Side-chain swaps in an antibody against a YCII-related protein

The target is a bacterial YCII-related domain-containing protein.

Target sequence (residues cited without a prefix): MPSHPVYVVTLRFADKSRAPAHMADHNAWLQRGFEEGVFLLSGSLQPNAGGVIIAHGLARAALETRLTEDPFVSHGVVTTDIAEIAAGRTDPRLAFLTA

Starting antibody Fv (heavy chain H:, light chain L:, each numbered sequentially): VH: EVQLVESGGGLVQPGGSLRLSCAASGFTLKKFIMNWVRQAPGKGLEWVGEIIYDGKTTTTHYAESVKGRFTISRDDSKNSLYLQMNSLKTEDTAVYYCARLGVGSFLYDDDDELKSPWGQGTTVTVSS VL: DIVMTQTPLSLSVTPGQPASISCKSSQSLFLSFGSFALNWVLQKPGQSPQRLIYEASNRDSGVPDRFSGSGSGTDFTLKISRVEAEDVGVYYCMQSLRLITFGQGTKLEIK

Computed backbone of the complex, before any changes:
């Protein structure tokens, strides 16, 4: 069966001033994505512009729903953009993205 | 130039009440998570609680040892933080600090926002 | 609650010699934007606490470069490359991920 797409989610600060109040809940939301195996990587956009998440193993609509539950999204701290990738060539360590 | 100054400590009997104050200068308290931390004589640092404002709602959280007895509040017009302590116990005897402890450097581009000021502390003694 | 465990609890060091303090957390301190919510705080005798290191490895302004922090996940280390007399005091690790907690403290004394 074809795998789900790979997603690159960009979170860009829209109202950075509200981030401190929601940082702890945002970190908890992010951790749940890793625990459920749908988030593969997260990191910062340099310089201090926001974050990036790499996701896989869910349909786009499910990812969109999950993103609305991010406290940074729901409180207007960030906006999101999703780049949807049909995974082609991978390093062997990432072969599960194409299976 | 960011500064915190505590006041209001003193001697109080068990079961009594006391209100501590923390005056901030050089920054707006409301923009930051603010904390109370205490240190019993000869002991380490113990977090007491925090107050958070998200632009709409104020939230507080407390250590289990003080929950239900202590209340943190803020007066924006005075740029001041308060700790109301009720039903005091001898184990509440400590120096009490207010502090800005930080949440993540990528959130701030301003060196003053990266600072972590602590006050000088105010002493509370609970003794019969 | 995130439990912070420091070792050793006490150090006695000859001036000019290195010192190393370990801090372990009961769960990962990873921040979502590629850092760790681990801080080192020094309380000199008779003084208020002051932060030395934030996000595991960043020195606060004015902190001498003989202080360095390292580590990731649950294991963190503070090193002083050459201890000086002014370094005496109690060193605490502190997690700032959720509901601040401190290690027990490490008392550093000059021999």
């Amino acid at each position: 069966m074809p795998s789900h797409p790979v997603y690159v989610v960009t979170l860009r600060f829209a109202d950075k001033s509200r981030a401190p109040a929601h940082m702890a809940d945002h970190n908890a939301w992010l951790q749940r994505g890793f625990e459920e195996g749908v988030f593969l990587l997260s990191g910062s956009l340099q310089p201090n512009a926001g974050g990036v998440i790499i996701a896989h193993g869910l349909a786009r609509a499910a990812l969109e729903t999950r993103l609305t539950e991010d406290p940074f999204v729901s409180h207007g701290v960030v906006t999101t953009d999703i780049a949807e990738i049909a995974a082609g060539r991978t390093d062997p360590r990432l072969a599960f993205l194409t299976a | 130039e960011v500064q915190l100054v505590e006041s209001g400590g003193g001697l109080v009997q068990p079961g009594g009440s006391l209100r501590l104050s923390c005056a901030a200068s050089g920054f707006t308290l409301k923009k930051f998570i603010m904390n109370w931390v205490r240190q019993a004589p000869g002991k380490g640092l113990e977090w007491v609680g925090e107050i958070i404002y998200d632009g709409k709602t104020t939230t507080t959280h407390y250590a289990e040892s003080v929950k239900g007895r202590f209340t943190i509040s803020r007066d924006d017009s005075k740029n001041s933080l308060y700790l109301q302590m009720n039903s005091l116990k001898t184990e509440d005897t400590a120096v009490y600090y207010c502090a800005r402890l930080g949440v993540g450097s990528f959130l701030y581009d301003d060196d003053d926002e990266l600072k972590s000021p602590w006050g000088q502390g105010t002493t509370v003694t609970v003794s019969s | 609650d995130i439990v912070m465990t420091q070792t050793p609890l006490s150090l006695s060091v000859t001036p000019g010699q290195p010192a190393s303090i370990s801090c372990k957390s009961s769960q990962s301190l990873f921040l979502s934007f590629g850092s760790f919510a681990l801080n080192w705080v020094l309380q000199k005798p008779g003084q208020s606490p002051q932060r030395l290191i934030y996000e595991a490895s960043n020195r606060d302004s004015g902190v001498p470069d003989r202080f360095s922090g390292s580590g990731s996940g649950t294991d963190f280390t503070l090193k002083i490359s050459r201890v000086e007399a002014e370094d005496v005091g109690v060193y605490y690790c502190m997690q700032s991920l959720r509901l601040i907690t401190f290690g027990q403290g490490t008392k550093l004394e000059i021999k």

All structures and outcomes here are computed predictions, plausible but not checked by experiment.

1. Q: What happens when the starting design takes H:D54N + H:F106Y, in CDR-H2 and CDR-H3? A: Predicted affinity is far lower, so the start remains the running best. H:D54 normally forms a salt bridge and a backbone hydrogen bond with R18, plus a hydrogen bond to H22. H:F106 rests against F13 and M23 and has a backbone hydrogen bond with K16. The mutant cannot be placed reliably on the target. Removing the charge beside R18 or adding a hydroxyl among nonpolar side chains could each be responsible.

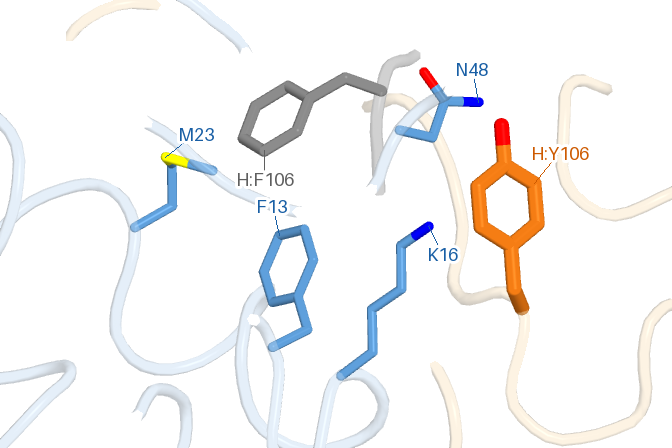
H:F106Y overlaid on the earlier pose near F13, K16 and M23, with the old side chain gray, the new one orange and target residues blue. Throughout, dashed lines are the polar contacts of just the one model drawn; the text goes by what most predictions agree on, which may be fewer bonds.

2. Q: How does L:F33S + L:L97I, in CDR-L1 and CDR-L3, fare? A: The calculation strongly disfavors it. In the running best, the L:F33 ring lies against S44, G50, G51 and F72, while L:L97 touches N27. Glycines leave backbone exposed for a flat ring to cover, and serine is probably too small to do that. Isoleucine also moves a branch closer to the binder's backbone. No dependable complex emerges to show which change matters more.

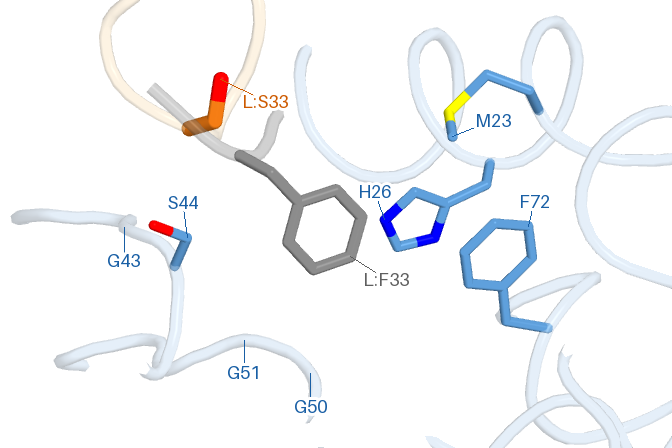
L:F33S superimposed on the earlier pose beside S44, G50, G51 and F72.

3. Q: What about two nonpolar replacements, H:D54F + L:F33V? A: They are predicted to impair binding severely. The binding arrangement is uncertain, so the explanation rests on the old contacts. Phenylalanine at H:54 can supply neither the salt bridge to R18 nor a side-chain hydrogen bond to H22. Valine keeps L:33 hydrophobic, but its short, branched side chain is unlikely to span the surface from S44 to F72.

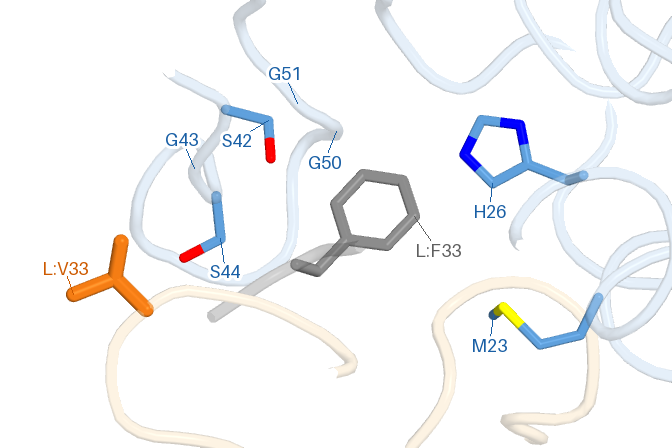
L:F33V laid onto the earlier pose near H26, S44, G50 and G51.

4. Q: Suppose CDR-H3 loses an aspartate and CDR-L1 gains one, with H:D109F + L:S32D? A: This mutant has much lower predicted affinity. H:D109 ordinarily pairs with the charge of K16 and hydrogen-bonds to N48, and L:S32 hydrogen-bonds to H26 and N27. Phenylalanine cannot reproduce those polar interactions, and aspartate may be costly to strip of water in the serine's place. Both ideas are inferences, since the mutant's position on the target is unresolved.

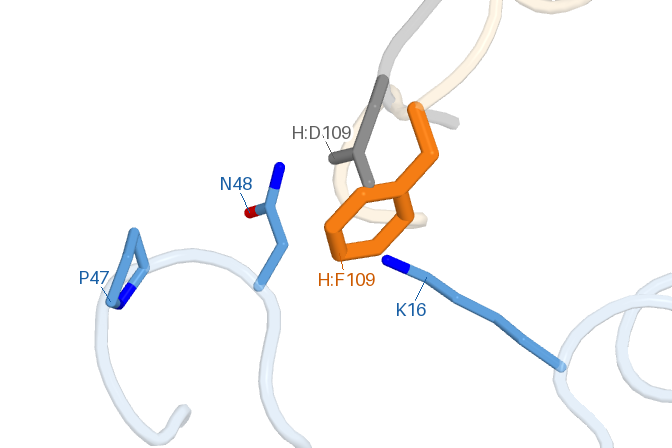
H:D109F overlaid on the earlier pose with K16, P47 and N48.

5. Q: What do larger aromatic side chains do in the two CDR3 loops, as in H:L107F + L:R98W? A: They are heavily disfavored by the calculation. H:L107 fits among F13, A19, P20 and M23, where a rigid ring may be too bulky. L:R98 lies against A24 and forms a salt bridge with D25, which tryptophan trades for a broad, neutral ring system. Without a trustworthy structure of the mutant, crowding at either site is only a possibility.

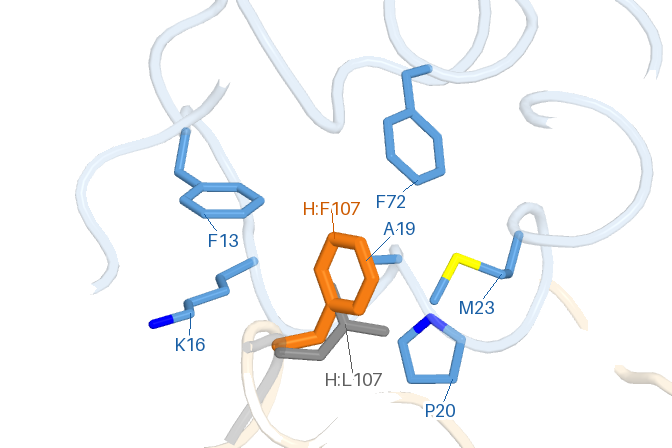
H:L107F among F13, A19, P20 and M23.

6. Q: And if those loops each receive a tyrosine, through H:G104Y + L:L99Y? A: The pair is predicted to improve binding, and both swaps enter the running best. H:G104 has no stable target contact, whereas H:Y104 reaches M23. Neither residue at L:99 engages the target consistently at this stage. Covering the methionine with a ring plausibly explains the gain, though the swaps are not tested separately. Meanwhile, H:V103 loses its contact with P20 and H:D109 its salt bridge with K16, suggesting that neither interaction is essential.

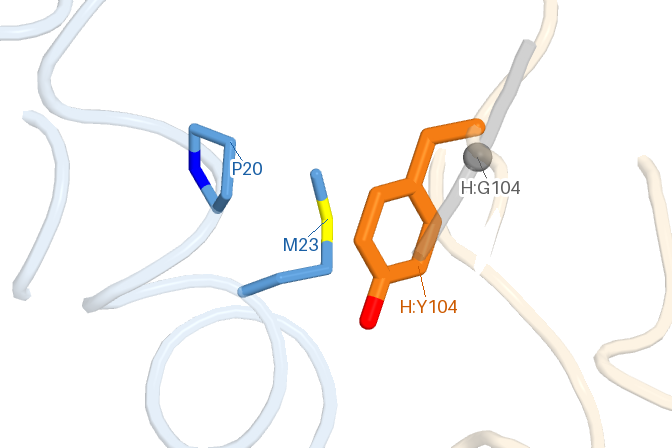
H:G104Y beside P20 and M23.

7. Q: Does the conservative CDR-H3 pair H:Y104F + H:D111E make a difference? A: Predicted affinity is essentially unchanged, and the running best is kept. Phenylalanine meets M23 as tyrosine does, and neither acid at H:111 has a lasting contact with the target. In this background, the hydroxyl at H:104 appears to add little to what the ring provides.

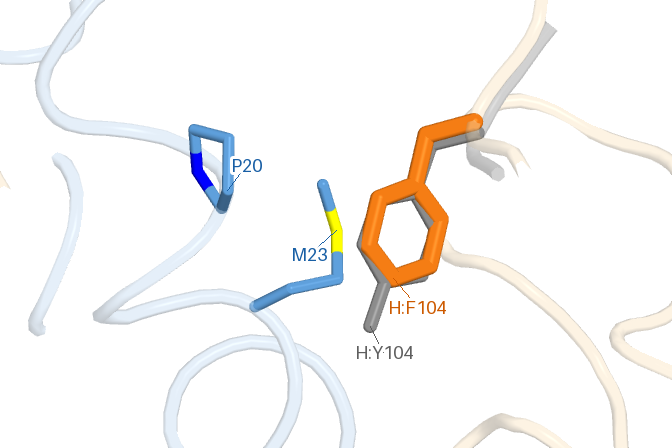
H:Y104F with P20 and M23.

8. Q: Where does H:I33A + L:F33Q, in the two CDR1 loops, lead? A: It leads to a large drop in predicted affinity. H:I33 sits against P20, which alanine may be too short to reach. Glutamine at L:33 has length, but offers a flexible polar amide where a flat hydrophobic ring covers G50, G51 and F72. The mutant yields no convincing bound arrangement, so lost packing at both sites is a likely but unconfirmed reading.

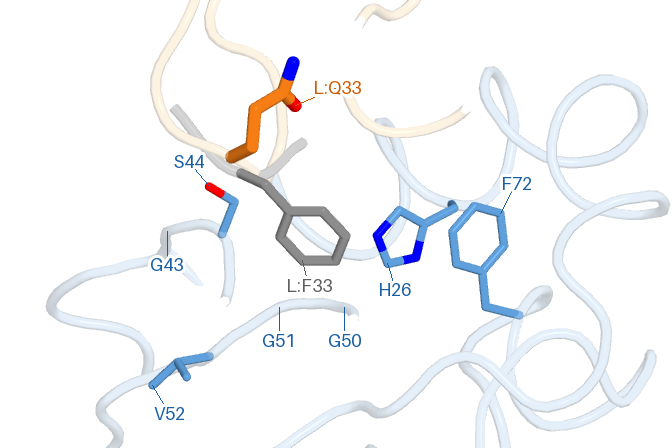
L:F33Q near S44, G50, G51 and F72.

9. Q: How is H:Y53H + L:F33T, in CDR-H2 and CDR-L1, received? A: The calculation disfavors it by a wide margin. H:Y53 only grazes S17, and histidine there makes no persistent contact. Threonine at L:33 retains S44 but gives up G50, G51 and F72, and the antibody shifts on the target. The light-chain swap removes much more packing and is therefore the likelier cause.

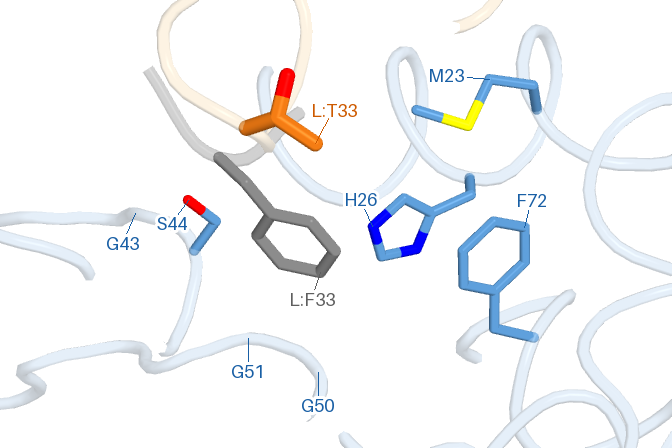
L:F33T alongside S44, G50, G51 and F72.

10. Q: What follows from the neighboring CDR-L3 swaps L:L97V + L:R98Y? A: Predicted affinity is higher, and this mutant becomes the running best. Valine keeps the packing against N27 and adds a backbone hydrogen bond to it. Tyrosine gives up the D25 salt bridge but lies across A28 as well as A24, small helical residues that leave room for a ring. Elsewhere, L:F30 gains S42 and G43, and L:F33 reaches L11, while the H:D109 hydrogen bond to N48 and the L:S32 backbone bond to N27 disappear. Together the swaps seem to reseat the light chain, with new packing outweighing the lost polar contacts.

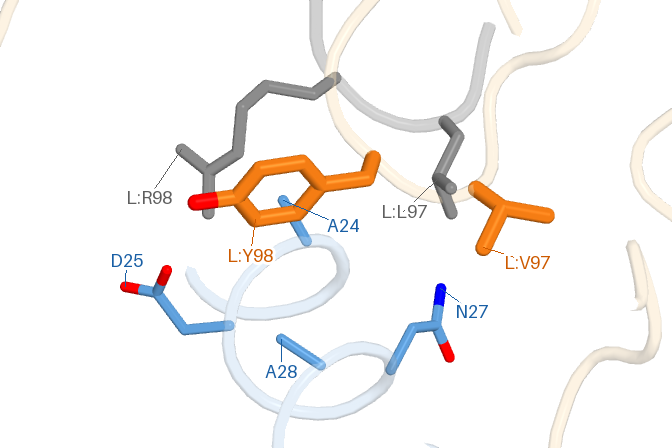
L:L97V + L:R98Y beside A24, D25, N27 and A28.

11. Q: What is the effect of enlarging both CDR1 residues, with H:I33F + L:F33Y? A: The swaps are predicted to impair binding greatly. L:F33 is by now surrounded by L11, F13, G50, G51, F72 and V78, a largely nonpolar pocket where a hydroxyl may find neither space nor a partner. A ring at H:33 could also crowd P20. The mutant has no reliable placement that would distinguish these explanations.

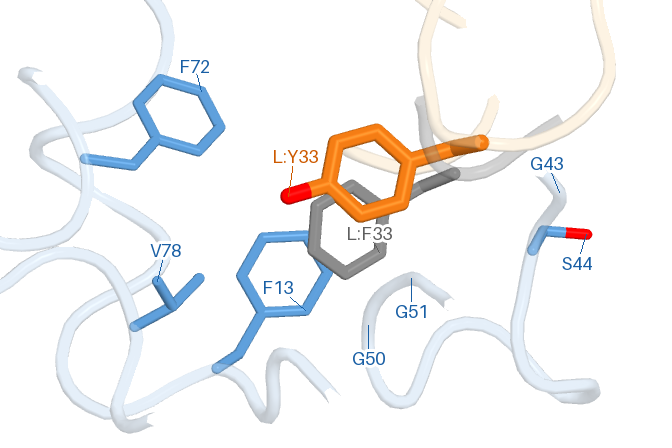
L:F33Y among F13, G50, G51, F72 and V78.

12. Q: What if CDR-L3 regains its leucine and a positive charge, through L:V97L + L:Y98K? A: Predicted affinity is lower. Leucine still touches N27 but lacks the backbone hydrogen bond, and lysine merely brushes A24, without restoring the salt bridge to D25. L:S32 recovers its backbone bond to N27, but L:F30 leaves S42 and G43, and L:F33 leaves L11. Much of the change seen in mutant 10 is thus reversed, supporting the idea that these CDR-L3 positions influence how CDR-L1 sits.

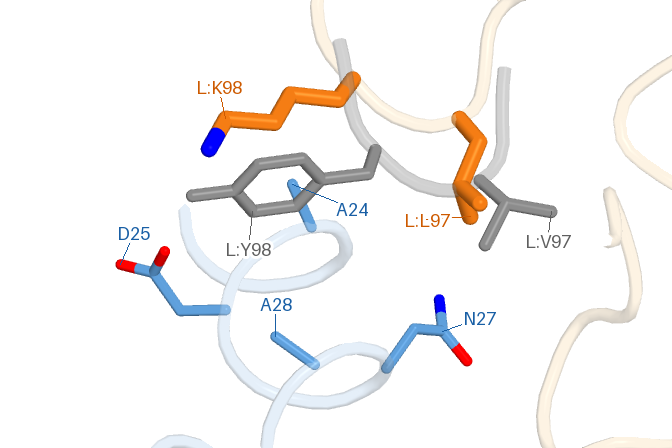
L:V97L + L:Y98K with A24, D25, N27 and A28.

13. Q: How do two familiar swaps behave when combined as H:Y104F + L:V97L? A: The combination is strongly disfavored by the calculation. H:F104 still covers M23, but L:L97 loses the backbone bond to N27, L:F30 again parts from S42 and G43, and L:F33 loses V78. Because H:Y104F is tolerated in mutant 7, suspicion falls on the leucine, even with L:Y98 present. The contacts do not explain why the penalty exceeds that of mutant 12.

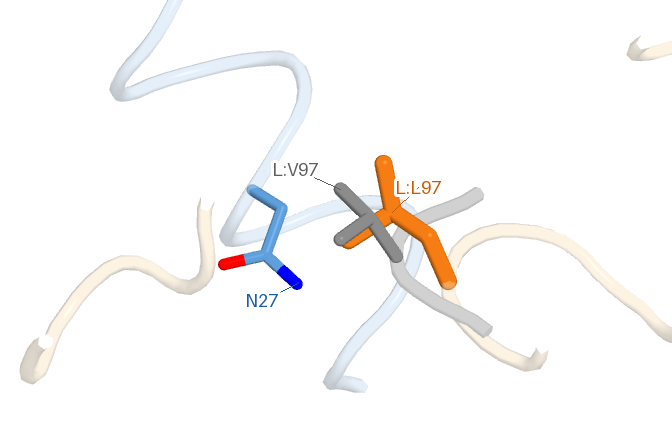
L:V97L next to N27.

14. Q: What comes of L:F30M + L:S32R, both in CDR-L1? A: Predicted affinity falls steeply. In the running best, L:F30 covers the strand residues S42 and G43, while L:S32 sits against H26 and hydrogen-bonds to it. Methionine lacks the ring's flat face, and arginine brings bulk and charge to a site occupied by a small neutral residue. Either could unsettle the loop, but the modelled complex is too uncertain to tell.

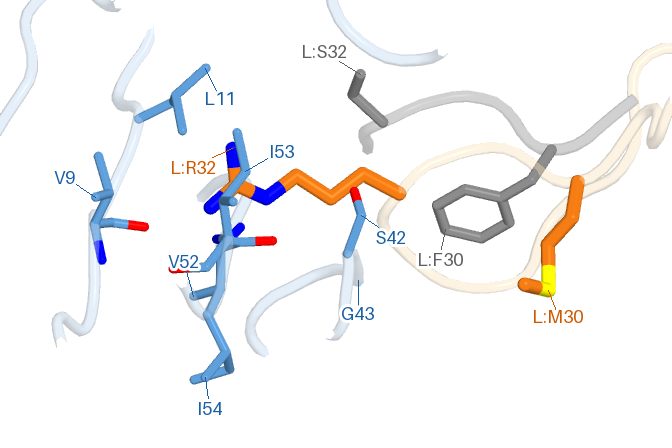
L:F30M + L:S32R superimposed on the earlier pose near L11, S42, G43 and V52.

15. Q: What does trimming two heavy-chain residues do, with H:I52V + H:S116A in CDR-H2 and CDR-H3? A: The calculation favors this mutant, and both swaps are carried into the running best. Valine touches A21 just as isoleucine does, and H:116 has no steady partner on the target before or after. The contacts therefore leave the gain unexplained. A subtle effect on loop shape is possible, but neither swap can be credited alone.

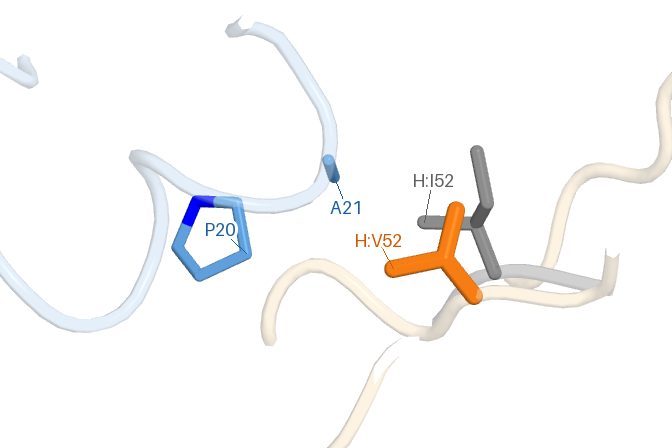
H:I52V beside P20 and A21.

16. Q: What happens when CDR-L1 gains one glycine and loses another, in L:S32G + L:G34L? A: This is predicted to impair binding sharply. Glycine at L:32 loses the hydrogen bond and packing with H26, and only skims H26, N27, L30 and G43. Leucine at L:34 makes the same marginal contact with S44 as the glycine it replaces. In the heavy chain, H:F106 gains A19 while H:L107 loses F13. The missing serine interactions and altered loop flexibility are both plausible causes.

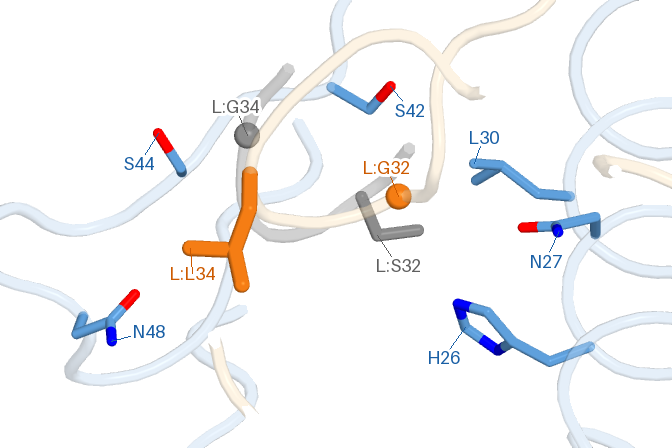
L:S32G + L:G34L near H26, N27, L30 and S44.

The best design overall is mutant 15, which carries H:I52V + H:G104Y + H:S116A + L:L97V + L:R98Y + L:L99Y. Its predicted affinity is far higher than that of the start, and its interface is modelled with confidence.

Final sequence: VH: EVQLVESGGGLVQPGGSLRLSCAASGFTLKKFIMNWVRQAPGKGLEWVGEIVYDGKTTTTHYAESVKGRFTISRDDSKNSLYLQMNSLKTEDTAVYYCARLGVYSFLYDDDDELKAPWGQGTTVTVSS VL: DIVMTQTPLSLSVTPGQPASISCKSSQSLFLSFGSFALNWVLQKPGQSPQRLIYEASNRDSGVPDRFSGSGSGTDFTLKISRVEAEDVGVYYCMQSVYYITFGQGTKLEIK

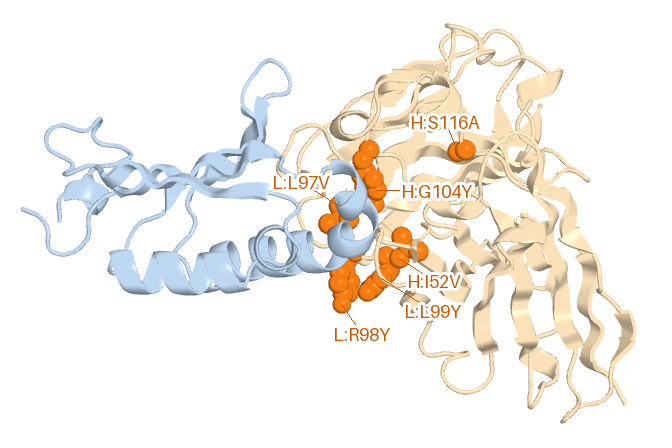
The whole final complex, with the target pale blue, the binder pale orange and the side chains that differ from the start shown as orange spheres.

For this target, the predictions favor aromatic rings over its nonpolar and small residues, supported by well-placed polar contacts. In CDR-L1, that means phenylalanine at L:33 in the pocket of L11, F13, G50, G51, F72 and V78, another at L:30 over S42 and G43, and a small hydrogen-bonding serine at L:32 beside H26. In CDR-L3, they favor valine at L:97 against N27 together with tyrosine at L:98 across A24 and A28. L:Y99 also reaches A24 in the final complex.

On the heavy chain, the favored arrangement has a ring at H:104 on M23, with H:F106 and H:L107 covering the patch around F13. Aliphatic residues at H:33 and H:52 meet P20 and A21, and aspartate at H:54 engages R18 and H22. The starting salt bridges to K16 and D25 appear dispensable.

The predictions argue most consistently against replacing L:F33, since every mutant with serine, valine, glutamine, threonine or tyrosine there is strongly disfavored. They also discourage charge or glycine at L:32, a return to leucine at L:97, and loss of the acid at H:54. Every swap is tested with a partner, so these preferences are inferred from recurring patterns rather than established one residue at a time.